Interviewer: How does a minibinder grip a surface where acidic loops and helical arginines border exposed hydrophobic side chains? That is the problem on this STAS domain-containing protein from Rhodococcus.

The target sequence: MKSSRSVSAVAAPHCDRGSRLAHDHEIGVAVEAAATGGVTIGRISGDIDVLAAPSFALALADLAQDDAALVIDMTGVDFVGTSALSVLSTFAESARQRHMTWALAGNRAVLRPIQATGLDTKIPACDSVRKALDWIDARGHA

The starting binder: SREVRRIIGQIRELLEENEHKVDPLLVKLMREYLKNMEEHPEDYTAKELKRILRYWKRILENA

Computed backbone of the complex, before any changes:
């Protein structure tokens, strides 16, 4: 089963430290991280408007500190503002320079602005965590 | 729809009047997004565009 990480969100309490939510007076970014098969999955939640963009940038930097492949799971994010897109653009360039293997999973609220701004040429974006993991797996075997 | 195109026009006017207040890299992203709205208005609803307009106003207030 399971390494104690993932996503299973409910069965295994050891991985729910990411339930530490952002400050209730300031919109921040809640981050849960788990590892499975050499891949870190960082789950981001909340709306990422201009006020949350600095916290979002810090969260991405924290998730990217080790050498593991990374999935940024934004399927629980309901809005990304243009400041968040700028953060993602900067992160994607850093990831490219570091030769990171990574992918982003998002819903319509995340994927549409990425596509509309042309950032999809720099961000390997998928519409589910499973697809993001498959994409990483394919590149790991290329 | 005419309401969608009207709101897109409001977004364009807001950006043109205020882009000098905002970091050039952010302006580039805003321009790409606006270009997509203008070229593909059928991909947007008035509700979505009203939320974008409110967000862009907030950016300019924090600039």
């Amino acid at each position: 089963m399971k390494s104690s990480r993932s996503v299973s969100a409910v069965a295994a309490p050891h991985c729910d430290r990411g339930s530490r939510l952002a400050h209730d007076h300031e919109i921040g970014v809640a981050v849960e991280a788990a590892a499975t098969g050499g891949v870190t999955i960082g789950r981001i939640s909340g709306d990422i408007d201009v006020l949350a963009a600095p916290s979002f940038a810090l969260a991405l930097a924290d998730l990217a500190q080790d050498d593991a492949a990374l999935v940024i799971d934004m399927t629980g994010v309901d809005f990304v503002g243009t400041s968040a897109l700028s953060v993602l653009s900067t992160f994607a360039e850093s990831a490219r320079q570091r030769h990171m293997t990574w992918a982003l999973a998002g819903n319509r609220a995340v994927l549409r602005p990425i596509q509309a701004t042309g950032l999809d040429t720099k961000i390997p974006a998928c519409d589910s965590v499973r697809k993001a993991l498959d994409w990483i797996d394919a590149r790991g075997h290329a | 729809s005419r309401e969608v195109r009207r709101i897109i026009g409001q977004i364009r006017e807001l950006l043109e009047e205020n882009e000098h207040k905002v970091d050039p890299l952010l302006v580039k992203l805003m321009r790409e997004y606006l270009k997509n709205m203008e070229e593909h208005p059928e991909d947007y609803t008035a509700k979505e565009l009203k939320r974008i307009l409110r967000y862009w106003k907030r950016i300019l207030e924090n600039a």

Designer: Its second helix covers the hydrophobic patch, while the following loop and third helix meet the charged edges. All structures and outcomes here are computed predictions, with no assay behind them.

Interviewer: Each variant changes the running best. What does leucine 29 to glutamine do, in helix 2?

Designer: It is predicted to destabilize the complex. Leu29 rests against the target's Leu85, Ser86 and Leu119, whereas the variant has no reliable placement. A polar amide probably suits those leucines poorly.

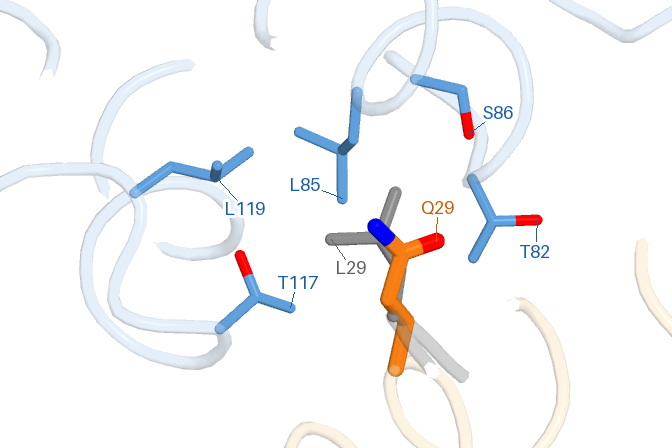
Leucine 29 to glutamine, with the old side chain gray, the new one orange, and target residues including Leu85, Ser86 and Leu119 blue. These views use one predicted model apiece and draw its polar contacts as dashes; the text goes by what most predictions agree on, which may be fewer bonds.

Interviewer: And asparagine 36 to tyrosine, further along that helix?

Designer: A predicted loss. Asn36 touches the target's Ala116, and with tyrosine the binder's position becomes uncertain. The ring may be hard to accommodate in this design.

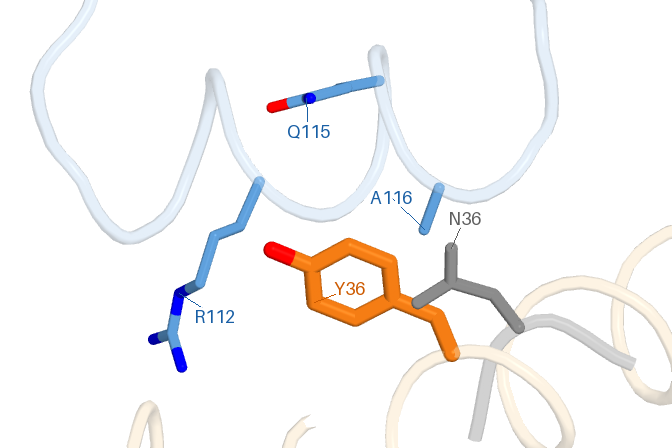
Asparagine 36 to tyrosine, near target Arg112, Gln115 and Ala116.

Interviewer: What about isoleucine 59 to threonine, in helix 3?

Designer: The modelled interface improves, making this the running best. Ile59 grazes the target's Val50, Thr82 and Ser83; threonine brushes only Val50 and Ser83. The binder's Tyr55 also loses its Val50 contact and its hydrogen bond to the Thr82 backbone, so the contacts don't explain the gain.

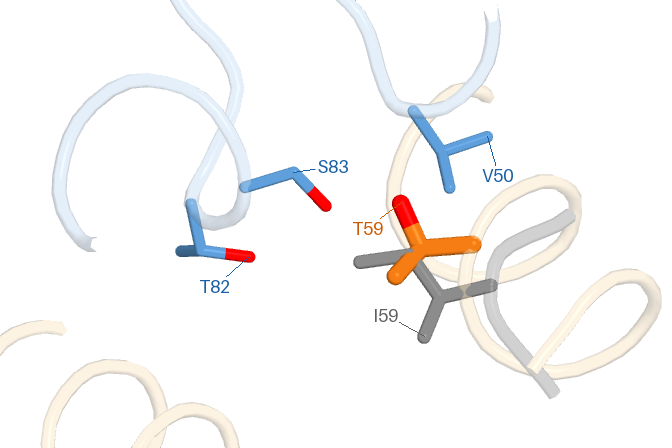
Isoleucine 59 to threonine, beside target Val50, Thr82 and Ser83.

Interviewer: Glutamate 19 to glutamine, in helix 1?

Designer: It is predicted to be harmless, but isn't kept. Neither residue makes lasting contact with the target.

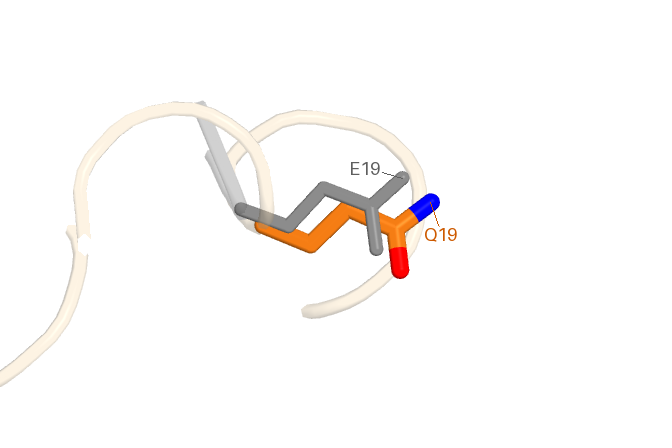
Glutamate 19 to glutamine, with no target residue near enough to draw.

Interviewer: How does arginine 51 to methionine fare, in helix 3?

Designer: The modelled interface holds steady, and arginine stays. Methionine gives up the salt bridge to the target's Asp47 but still leans on Phe79, suggesting that this bridge is dispensable.

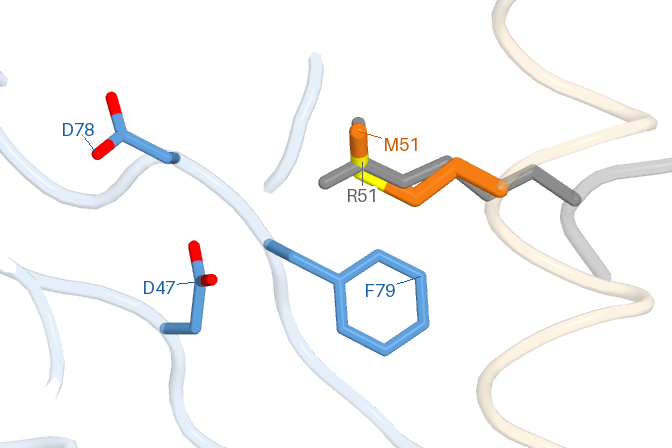
Arginine 51 to methionine, with target Asp47, Asp78 and Phe79.

Interviewer: And glutamate 48 to glutamine, a turn earlier?

Designer: That variant is expected to be a much weaker binder. In the running best, Glu48 forms salt bridges with the target's Arg108 and Arg112. Glutamine, similar in size but neutral, holds neither, which points to the charge as essential.

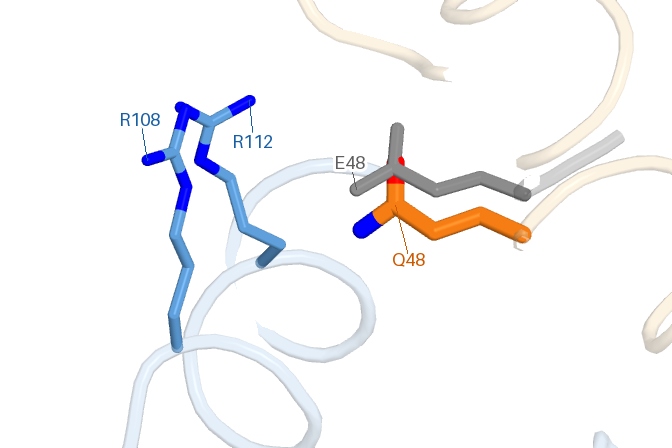
Glutamate 48 to glutamine, facing target Arg108 and Arg112.

Interviewer: What happens with asparagine 36 to isoleucine?

Designer: The modelled interface deteriorates sharply. Where asparagine meets the target's Ala116, isoleucine leaves no dependable arrangement. Its branching near the backbone may fit badly.

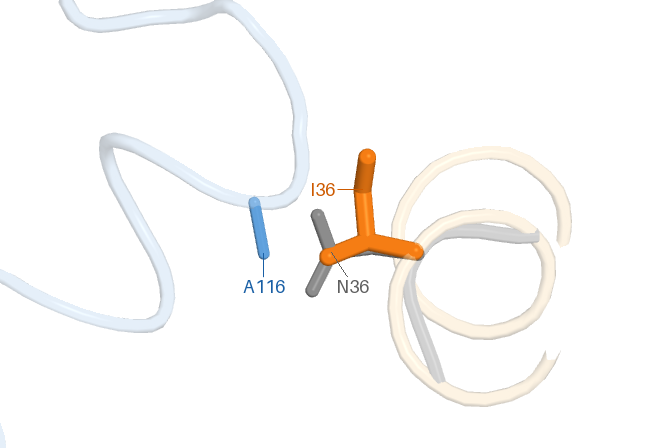
Asparagine 36 to isoleucine, overlaid on the earlier design's pose beside target Ala116.

Interviewer: And asparagine 36 to methionine?

Designer: Another large predicted loss, with the contact to target Ala116 giving way to uncertain docking. Methionine is unbranched, so branching alone can't be the reason. This version of the binder seems to prefer something small and polar there.

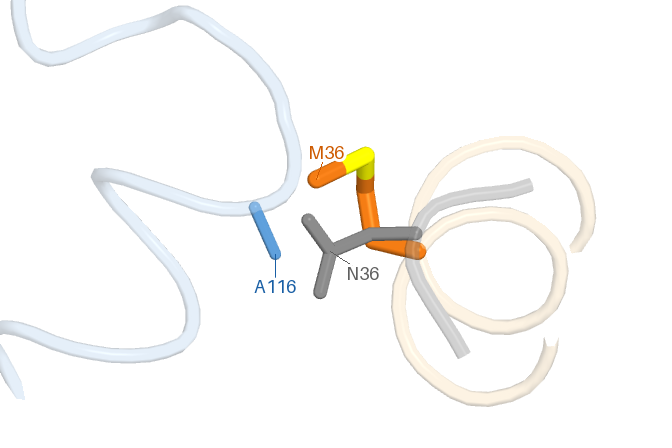
Asparagine 36 to methionine, next to target Ala116.

Interviewer: What about glutamate 48 to arginine?

Designer: It is predicted to be very harmful. A positive charge replaces the partner of the target's Arg108 and Arg112, and no convincing complex emerges. Lost attraction fits both mutations here, and arginine probably adds repulsion.

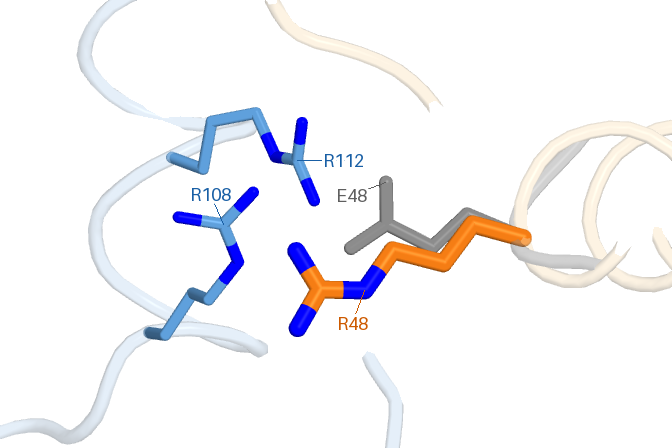
Glutamate 48 to arginine, superimposed on the earlier design's pose with target Arg108 and Arg112.

Interviewer: Aspartate 43 to tyrosine, in the binder's loop?

Designer: This is predicted to stabilize the complex and is carried forward. Asp43 makes a backbone hydrogen bond to the target's Arg112. Tyrosine makes one to Arg108 and lies against Arg112, plausibly offering it a broad aromatic face. Elsewhere, the binder's Leu29 trades target Leu119 for Thr82, and its Arg51 reaches target Asp78.

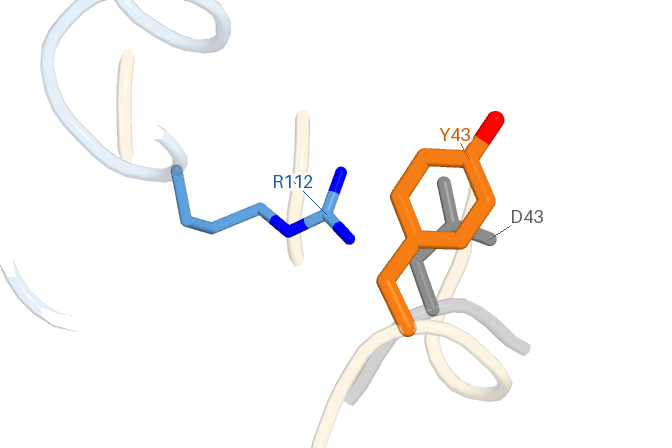
Aspartate 43 to tyrosine, beside target Arg112.

Interviewer: Then tyrosine 43 to glutamate?

Designer: The modelled interface deteriorates, so tyrosine stays. Glutamate has backbone hydrogen bonds to both target arginines and a salt bridge to Arg112, but loses the packing there, while the binder's Leu29 leaves target Thr82. An exposed charge pair may not repay those losses.

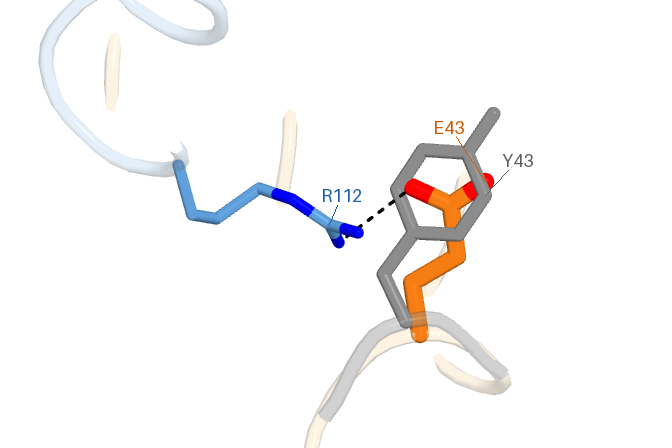
Tyrosine 43 to glutamate, with target Arg112.

Interviewer: What does tyrosine 55 to serine do, in helix 3?

Designer: It brings a large predicted gain and becomes the running best. Tyr55 hydrogen-bonds to the target's Asp47 and presses against Asp47, Asp49 and Phe79. Serine keeps the Phe79 contact and hydrogen-bonds to Asp49. The binder's Arg51 adds a salt bridge to Asp49 while releasing target Asp78, and its Tyr44 leaves target Arg112. A small hydroxyl side chain may let the helix settle better against the acidic loop.

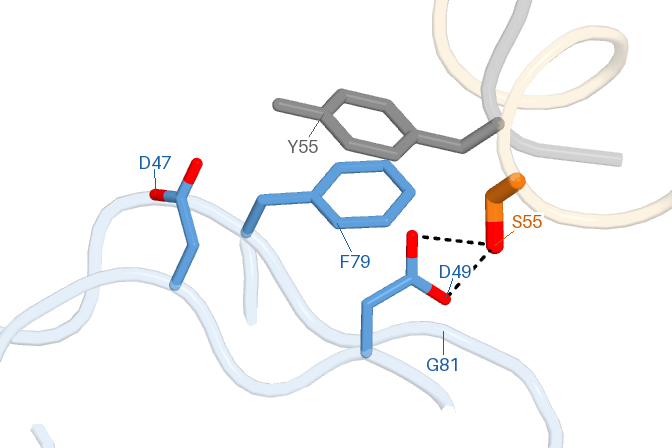
Tyrosine 55 to serine, among target Asp47, Asp49, Phe79 and Gly81.

Interviewer: How about tyrosine 43 to glutamine?

Designer: Predicted binding is about unchanged, and tyrosine remains. Tyr43 now has backbone hydrogen bonds to the target's Arg108 and Arg112, and rests on Arg112. Glutamine retains only the Arg112 bond, so the ring appears dispensable in this design.

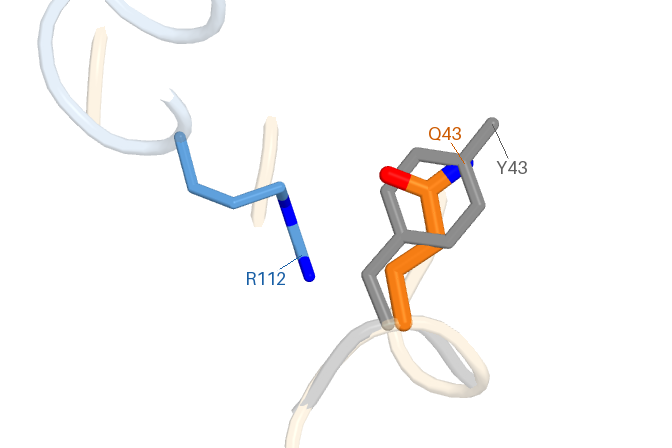
Tyrosine 43 to glutamine, near target Arg112.

Interviewer: And tyrosine 43 to valine?

Designer: Also predicted to be harmless, and not adopted. Valine still touches the target's Arg112 and keeps the backbone bond to Arg108, though not the one to Arg112. Bonding through the backbone may explain this tolerance.

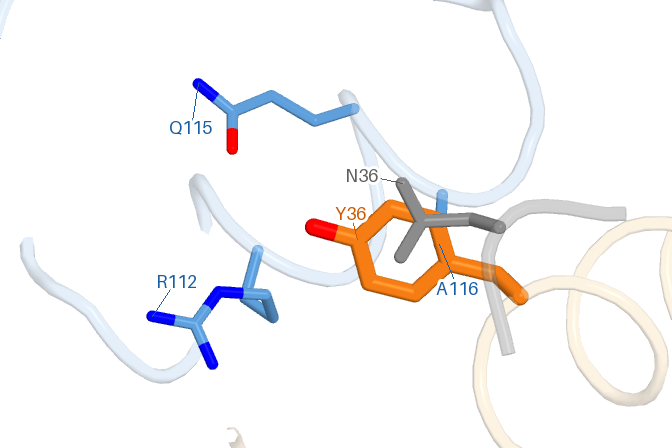
Tyrosine 43 to valine, alongside target Arg112.

Interviewer: What does asparagine 36 to tyrosine do on the current running best?

Designer: This time it is predicted to be neutral, so asparagine stays. Tyrosine keeps the contact with target Ala116 and adds Arg112, while the binder's Leu29 picks up target Thr117. The mutations adopted since the earlier attempt may make room for the ring, but no variant shows which is responsible.

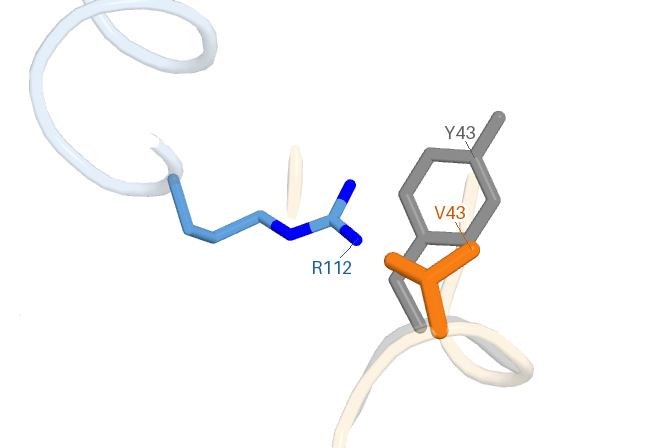
Asparagine 36 to tyrosine, with target Arg112, Gln115 and Ala116.

Interviewer: Tyrosine 33 to arginine, in helix 2?

Designer: It is predicted to destabilize the complex severely. Tyr33 covers the target's Pro113, Ala116 and Thr117, and the variant cannot be placed with confidence. A flexible, charged chain is probably a poor substitute on that largely nonpolar surface.

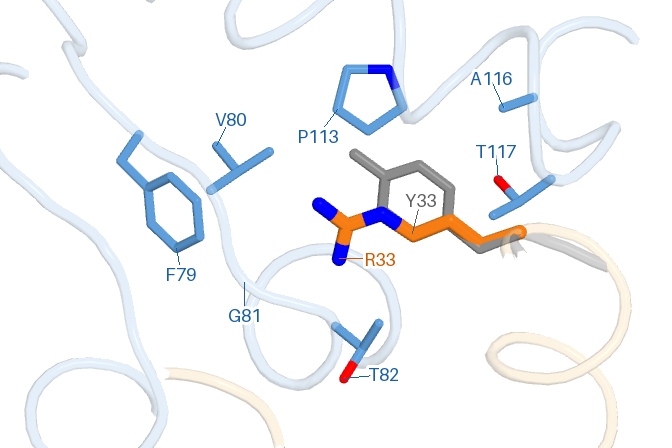
Tyrosine 33 to arginine, overlaid on the earlier design's pose with target residues including Pro113, Ala116 and Thr117.

Interviewer: And asparagine 36 to histidine?

Designer: The modelled interface is much the same, and the running best stands. Histidine, also polar, meets the target's Ala116 as asparagine does.

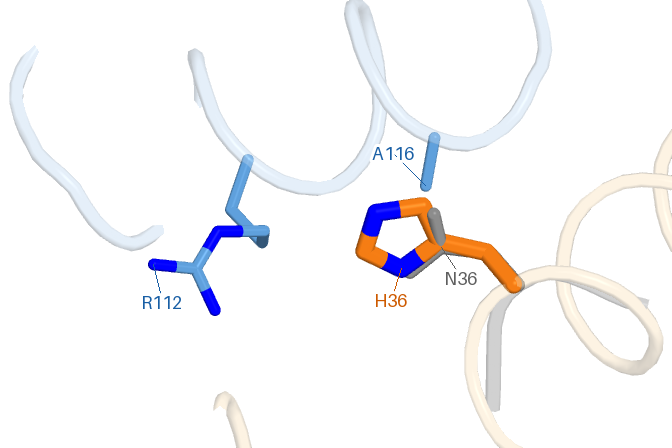
Asparagine 36 to histidine, near target Arg112 and Ala116.

Interviewer: Which design ranks highest overall?

Designer: The one combining isoleucine 59 to threonine, aspartate 43 to tyrosine and tyrosine 55 to serine. It is expected to be a far stronger binder than the start, and its interface is confidently predicted.

Its sequence: SREVRRIIGQIRELLEENEHKVDPLLVKLMREYLKNMEEHPEYYTAKELKRILRSWKRTLENA

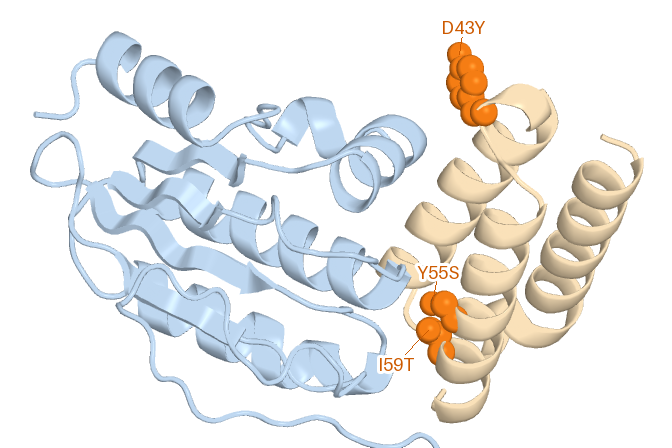
The whole final complex, with the target pale blue, the binder pale orange, and side chains that differ from the start as orange spheres.

Interviewer: So what does this target want from a binder?

Designer: On binder helix 2, the predictions favor hydrophobic Leu29 against the target's Leu85 and Leu119, and aromatic Tyr33 over Pro113, Ala116 and Thr117. On helix 3, they favor a negative charge at 48, facing target Arg108, along with a small hydrogen-bonding serine at 55 and threonine at 59. The binder's Ser55, Arg51 and Arg58 converge on target Asp49, although methionine serves equally at 51 in an earlier design.

Binder position 43 favors tyrosine over acidic residues, despite the nearby target arginines, and accepts glutamine or valine in the final design. At 36, asparagine is the dependable choice, since tolerance for bulk varies with the rest of the binder. The predictions argue against isoleucine or methionine there, glutamine at 29, arginine at 33, and removing or reversing the charge at 48.